A histidine on one helix of a PadR family transcriptional regulator from Faecalibaculum rodentium lies amid the surface that the starting nanobody covers, with hydrophobic helical side chains and charged residues around it. All structures here are computed, and the effect of each edit is inferred from those predictions rather than measured.

Target: MYENDLPLTESMFYILLALHEPRHGYAITQAVEQMTCSRVKLGAGTLYGALKTMQKKGWIEPCGEAPGSRGKKEYRLTREGSEVFEAETERMKEALKNAERVL

Starting nanobody: QVQLQESGGGLVQPGGSLRLSCAASGRTDGIVSGSWFRQAPGKEREFVAVAIWKVGLTFYADSVQGRFTVSRDDAKNTVYLQMNSLKPEDTAVYYCAILAPPGRRSLYTYWGQGTQVTVSS

The two are predicted to dock like this:
């Protein structure tokens, strides 16, 4: 249970979503922009601050041995990261379900 | 530890439809997501679609939004890609990717062999 970690920031949510495939930092930014039709644009400070926090929480980990990265640091999702992502998604589904009661 | 079998590719006219399948076997407990990528000749592999297993969330590349539908069948450990309104620009080798644990802490991406889709009149 990840109740004390929720809600995630919007940035953390989309970074975890993008890391369902290993990516280096710039590729994460590109994926998040694509997913959100350019509404969410992650600046370098915001991106690497969020990555540092999520790595400390054990949600992502570096995988610098990835082929084709040409020495770029890549990140990948951990099992805990996938679980917290799923928990946040369920929290948002519950919120939407409750909101729909008055729409 | 996970083996993937892709099928459903082929030659189709513009505006036509194809359905790709990707069946996973082996250690298939704990699948996190199933996704599709494609690679056209001379281009980098690009993301097409993902289905996130437990929560049912799907996401698509802008170029296929509204035309392609990704889905899964939990009983068969199979990911599908329904491709409608196909365009010549969709011509590529399509790869299935499954994100799953080889153990308890790590996740690994398993790749299929690819299936050719050709959209041509």
């Amino acid at each position: 249970m990840y109740e004390n970690d929720l809600p995630l920031t919007e940035s953390m949510f989309y970074i975890l979503l993008a890391l369902h495939e290993p990516r280096h930092g710039y590729a994460i930014t590109q994926a998040v922009e694509q997913m959100t039709c350019s509404r969410v644009k992650l600046g370098a400070g915001t991106l690497y601050g969020a990555l540092k926090t999520m790595q400390k929480k054990g949600w992502i980990e570096p995988c610098g041995e990835a082929p084709g990265s040409r020495g770029k640091k890549e990140y990948r999702l951990t099992r805990e990261g996938s679980e917290v992502f799923e928990a946040e998604t369920e929290r948002m589904k519950e919120a939407l379900k409750n909101a729909e009661r008055v729409l | 530890q996970v083996q993937l079998q892709e099928s459903g590719g082929g030659l189709v006219q513009p505006g036509g439809s194809l359905r790709l399948s990707c069946a996973a076997s082996g250690r298939t407990d704990g699948i996190v997501s199933g996704s599709w990528f494609r690679q056209a000749p001379g281009k980098e592999r690009e993301f097409v679609a993902v289905a996130i297993w437990k929560v049912g969330l799907t996401f698509y590349a802008d170029s296929v939004q509204g035309r392609f539908t990704v889905s899964r069948d939990d009983a068969k450990n199979t990911v599908y890609l329904q491709m409608n309104s196909l365009k010549p620009e969709d011509t590529a080798v399509y790869y299935c990717a499954i994100l799953a644990p080889p153990g308890r802490r790590s996740l690994y991406t398993y790749w299929g062999q690819g299936t050719q889709v050709t959209v041509s009149s």

Numbering runs sequentially along each chain, not by an antibody scheme. Edited residues are always the nanobody's, and their partners are the target's.

## Round 1

V50L/L57I/R105H alters V50 in CDR2, which has no steady partner, nearby L57, which grazes F85, and R105 in CDR3, which pairs its backbone with R79. The design is predicted to bind better and becomes the running best. L50 reaches H20, I57 packs against F85 and T89, and H105 keeps the backbone bond while adding T78 and a hydrogen bond to E61. Any of these could contribute.

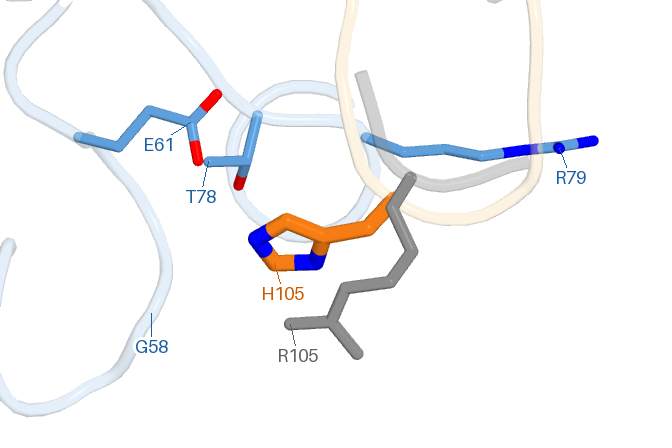
R105H near target E61, T78 and R79, with the old side chain gray, the new one orange and the target blue. Only one of the repeated predictions is pictured each time, with dashes for its possible hydrogen bonds; the text counts only contacts that most of the models share.

## Round 2

V32I/R104P changes CDR1's V32, resting on S82, and CDR3's R104, brushing R79. The pair is predicted to be harmless but no improvement, and is not kept. Both new residues keep the same partners, though nanobody S106 loses its hydrogen bond to E61.

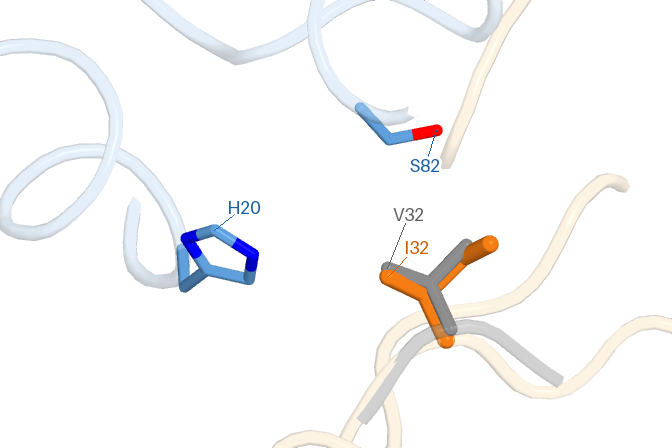
V32I with target H20 and S82.

## Round 3

L107N/Y108R/T109I rewrites the end of CDR3, where L107 lies across L77, T78 and R79, while Y108 and T109 skim R76 and P22. Predicted binding is far worse, and the nanobody cannot be placed reliably. Making the well-packed leucine polar is a plausible cause, though not isolated.

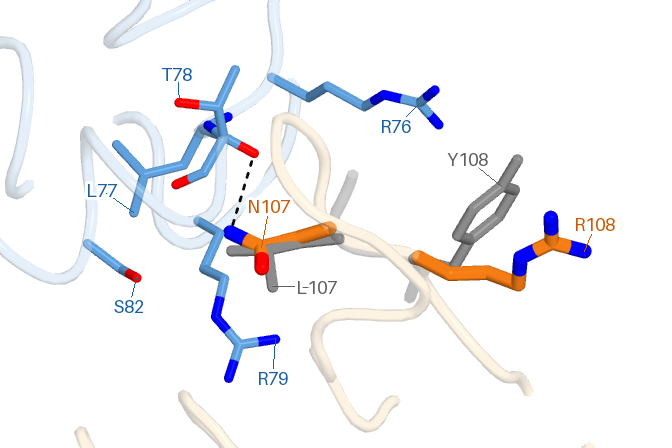
L107N and Y108R beside target R76, L77, T78 and R79.

## Round 4

F59P/G103E/Y108T replaces CDR2's F59, on M35, along with G103, whose backbone bonds to R79, and the lightly engaged Y108. The modelled interface deteriorates. P59 touches L17 and M35, but E103 and T108 find no steady partner, and nanobody H105 loses its backbone bond to R79. Glycine may allow a loop shape that glutamate resists.

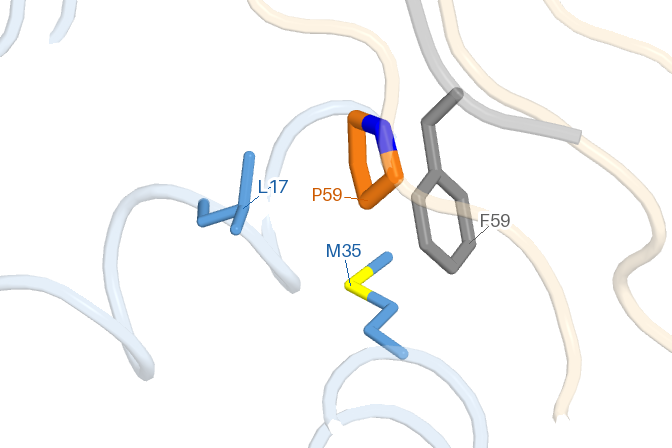
F59P with target L17 and M35.

## Round 5

F59W/R104P enlarges the ring on M35 and again replaces the arginine brushing R79. This is predicted to improve binding, and both edits carry forward. W59 covers Q34 as well as M35, and the backbone of nanobody Y60 gains a hydrogen bond to Q34. Since R104P brought no gain alongside V32I, the broader indole is the likelier cause.

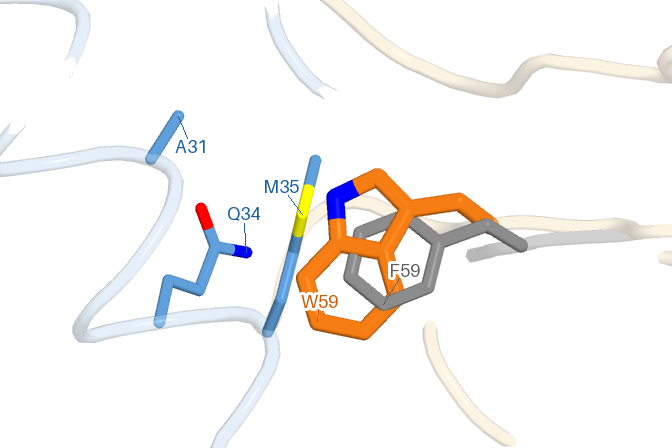
F59W with target A31, Q34 and M35.

## Round 6

K54S/W59F/H105R shortens CDR2's K54, which lies against E86, and reverts W59, on Q34 and M35, and H105, on T78 and R79. The variant is predicted to bind worse. S54 hydrogen-bonds to E86 and F59 keeps both partners, but R105 drops T78. A smaller ring and the lost positive charge near E86 may also matter.

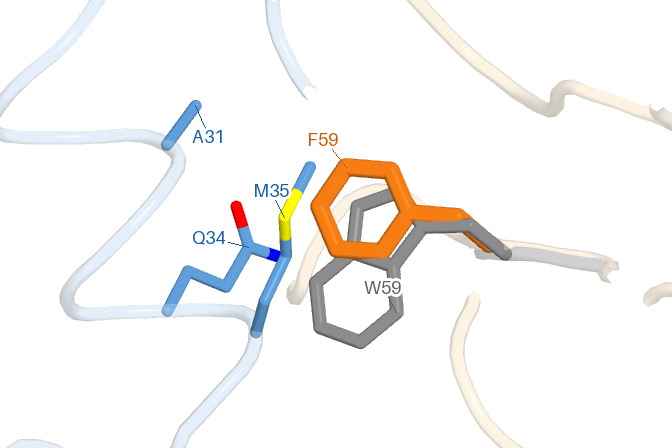
W59F beside target A31, Q34 and M35.

## Round 7

V32I/P102G/S106T changes the valine on S82 and two CDR3 residues: P102, without a steady partner, and S106, just touching E61. The modelled interface improves, making this the running best. I32 stays on S82, G102 remains free, T106 skims E61, R76 and R79, and nanobody H105 now packs against E80. CDR3 may settle differently, but these small changes do not clearly explain the gain.

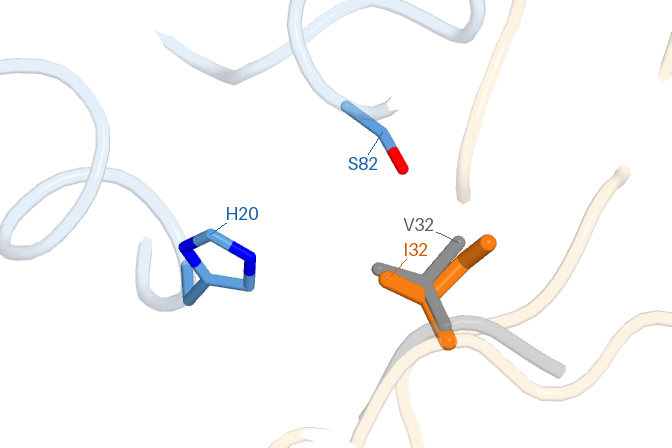
V32I next to target H20 and S82.

## Round 8

I52F/L107I/T109R alters CDR2's I52, on H20 and F85, L107, on L77 through R79, and T109, at the edge of E21 and P22. The set is predicted to be very harmful. F52 adds L17, I107 keeps its partners, and R109 bonds to the H20 backbone. However, nanobody S35 loses its hydrogen bond to E21, K54 leaves E86 and I57 leaves F85, suggesting that added bulk displaces existing contacts.

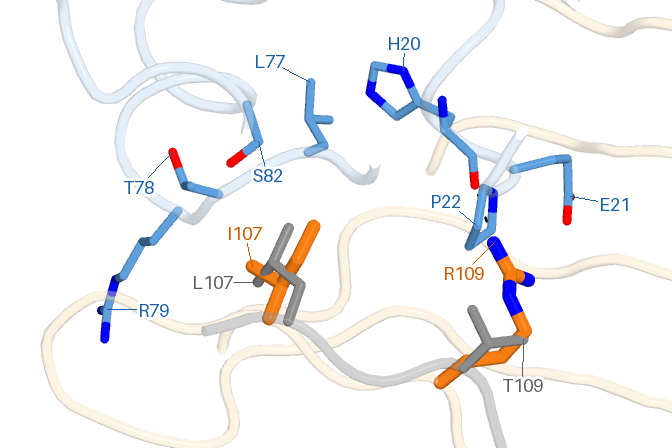
L107I and T109R with target H20, E21 and L77 through R79.

## Round 9

S33L/V55M enlarges CDR1's S33, which grazes H20, and CDR2's V55, which rests on E86 and T89 and bonds to K93 through its backbone. The design is predicted to bind much worse. L33 packs on H20 while nanobody L50 loses it, and M55 lies on F85 and T89 without the K93 bond. Crowding around the histidine is one possible reason.

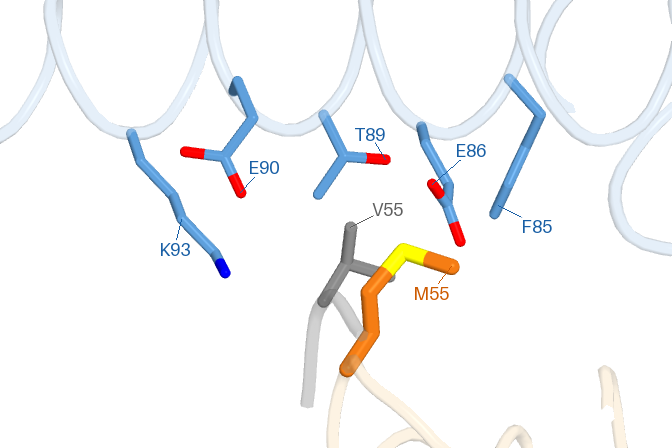
V55M with target F85, E86, T89 and K93.

## Round 10

I57N/P101W/L107Q replaces I57 on F85, CDR3's P101 on R79, and L107 on L77 through R79. Predicted binding falls sharply, and no dependable arrangement emerges. Two hydrophobic side chains become amides, which are costly to bury, although the bulky tryptophan could also be responsible.

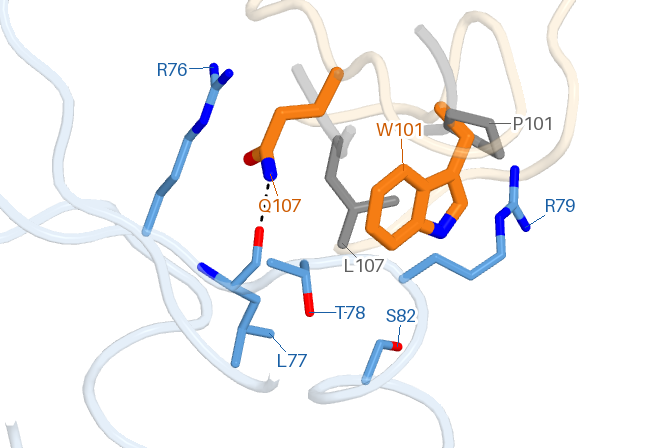
L107Q and P101W near target L77, T78 and R79.

## Round 11

S33R/T109Y puts large side chains where small ones skim H20 and the E21–P22 loop. The modelled interface deteriorates badly. R33 forms a salt bridge with E21 and bonds to the H20 backbone, and Y109 packs on P22. Yet nanobody L50 loses H20 and I52 loses F85, so the polar gains seem to come at the expense of packing.

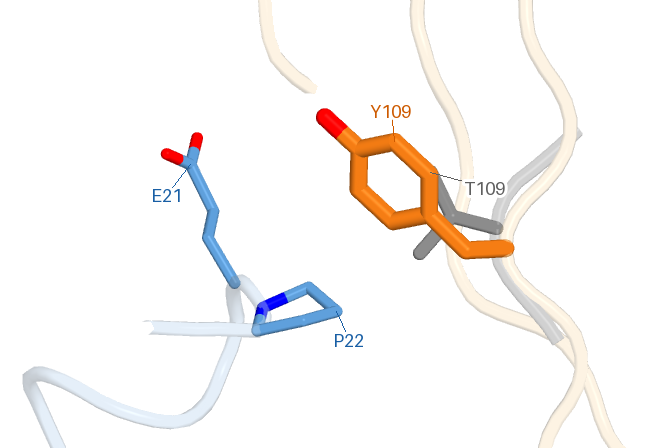
T109Y with target E21 and P22.

## Round 12

I32S/W59N/L107R removes I32 from S82, L107 from L77 through R79, and W59 from A31, M35 and its hydrogen-bond partner Q34. This is predicted to impair binding severely, leaving the docking uncertain. Hydrophobic packing is probably lost in several places, and arginine may be unwelcome beside R79.

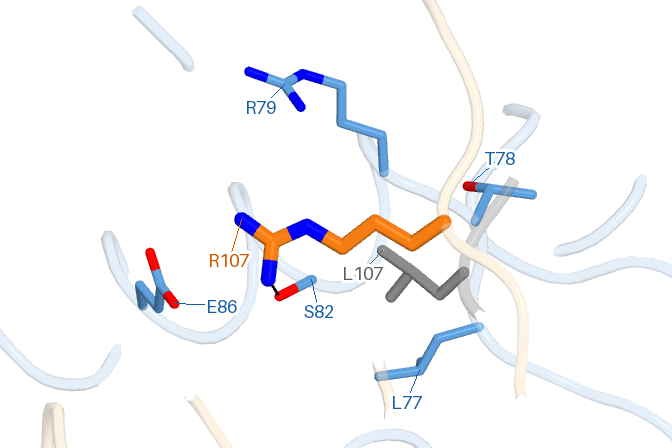
L107R near target L77, T78, R79 and S82.

## Round 13

K54H/W59F/Y108K changes the lysine on E86, the tryptophan on A31, Q34 and M35, and the tyrosine grazing R76. The variant is predicted to bind worse. H54 stays on E86, K108 has no steady partner, and F59 loses A31 and the hydrogen bond to Q34. That fits a preference for tryptophan, whose ring can donate such a bond.

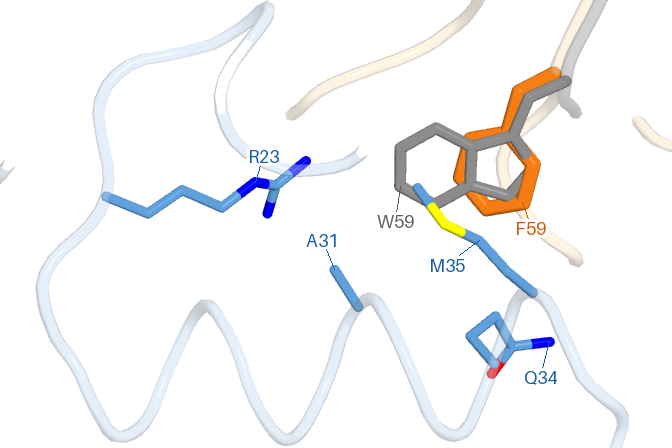
W59F with target A31, Q34 and M35.

## Round 14

V55Q/P101Y replaces V55, which contacts E86, T89 and K93, and P101, which lies on R79. The pair is predicted to be harmful. Y101 keeps R79 and Q55 adds F85, but the K93 bond disappears, as do those from nanobody S35 to E21 and W59 to Q34. As with methionine, a longer side chain at 55 may shift CDR2.

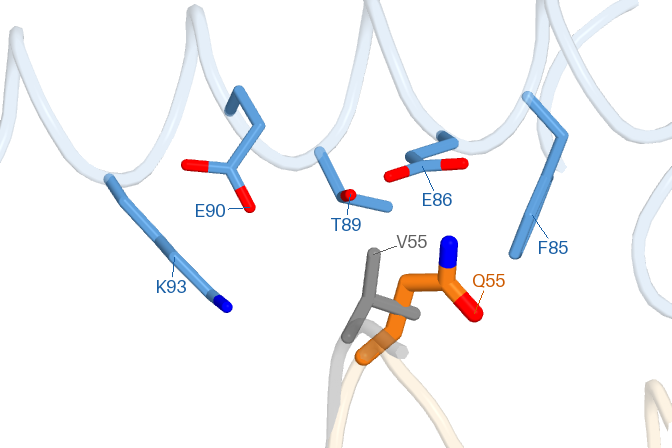
V55Q beside target F85, E86, T89 and K93.

## Round 15

W59V/T106Y/L107Y shrinks the residue on A31, Q34 and M35, and enlarges T106, near R76, and L107, on L77 through R79. The design is predicted to bind far worse. Y106 packs on R76, and Y107 adds S82 and a backbone bond to L77. But V59 holds only L17 and M35, and framework residues Y60 and D62 release Q34, a loss that may outweigh those additions.

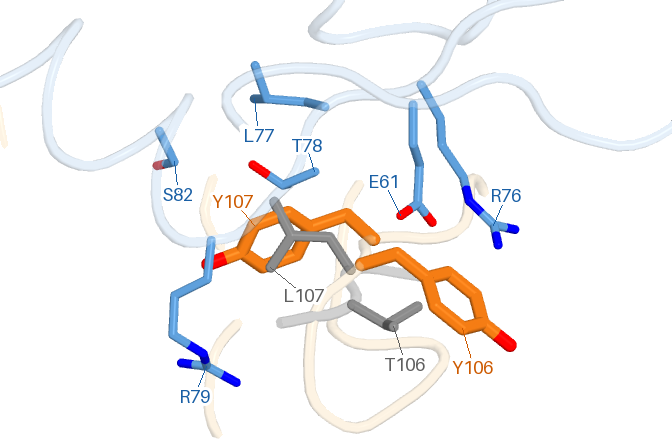
L107Y and T106Y with target R76 through R79 and S82.

## Round 16

S33Q/I57F/G103D alters the serine near H20, the isoleucine on F85 and the glycine bonded to R79. The modelled interface deteriorates greatly. Q33 engages H20, but F57 trades F85 for L17, nanobody I52 also loses F85, and D103 only brushes R79. Position 103 apparently gains more from a backbone bond than from a complementary charge.

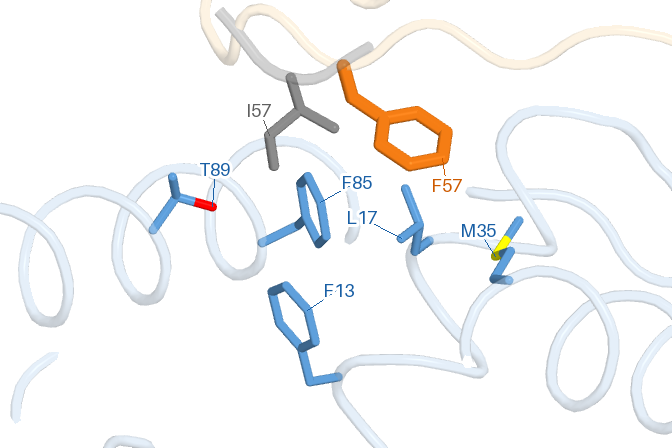
I57F with target F13, L17 and F85.

## Round 17

L50T/V55E/I57Q makes CDR2 more polar where it meets H20, E86, T89, K93 and F85. Predicted binding is far worse, with no trustworthy placement. Lost hydrophobic cover, and an acid introduced beside E86, are plausible reasons.

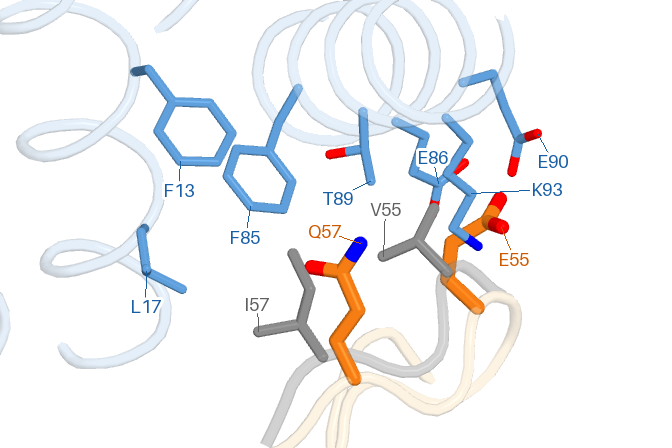
V55E and I57Q, overlaid on the running best's pose, near target F85, E86, T89 and K93.

## What the predictions favor

The best design overall comes from round 7 and carries V32I/V50L/L57I/F59W/P102G/R104P/R105H/S106T. It is predicted to bind far better than the start, with moderate confidence in the modelled interface.

Final nanobody: QVQLQESGGGLVQPGGSLRLSCAASGRTDGIISGSWFRQAPGKEREFVALAIWKVGITWYADSVQGRFTVSRDDAKNTVYLQMNSLKPEDTAVYYCAILAPGGPHTLYTYWGQGTQVTVSS

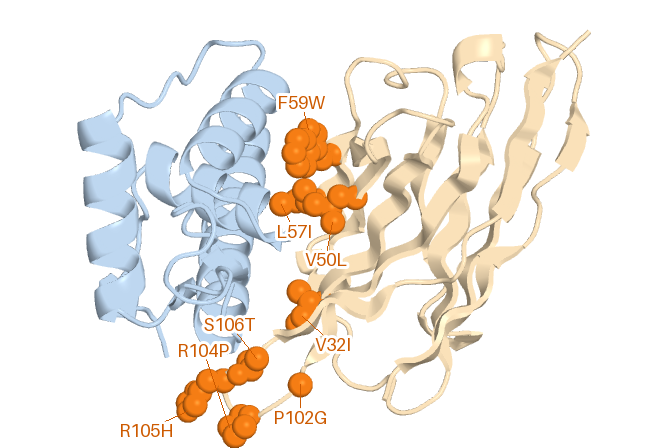
The final complex, with the target pale blue, the nanobody pale orange and side chains that differ from the start as orange spheres.

The predictions favor aliphatic side chains over target H20 and F85, supplied by nanobody L50, I52, I57 and L99, and a compact V55 against E86 and T89. Tryptophan at 59 suits the target's A31, Q34 and M35. Along target L77 through E80, they favor leucine at 107, with G103 and H105 making backbone bonds to R79.

Because edits came in groups, these preferences are inferences. The changes to avoid appear to be polar replacements for the hydrophobic contacts, acids at 103, and larger residues at 33, 55 or 109, where new contacts repeatedly come with the loss of established ones.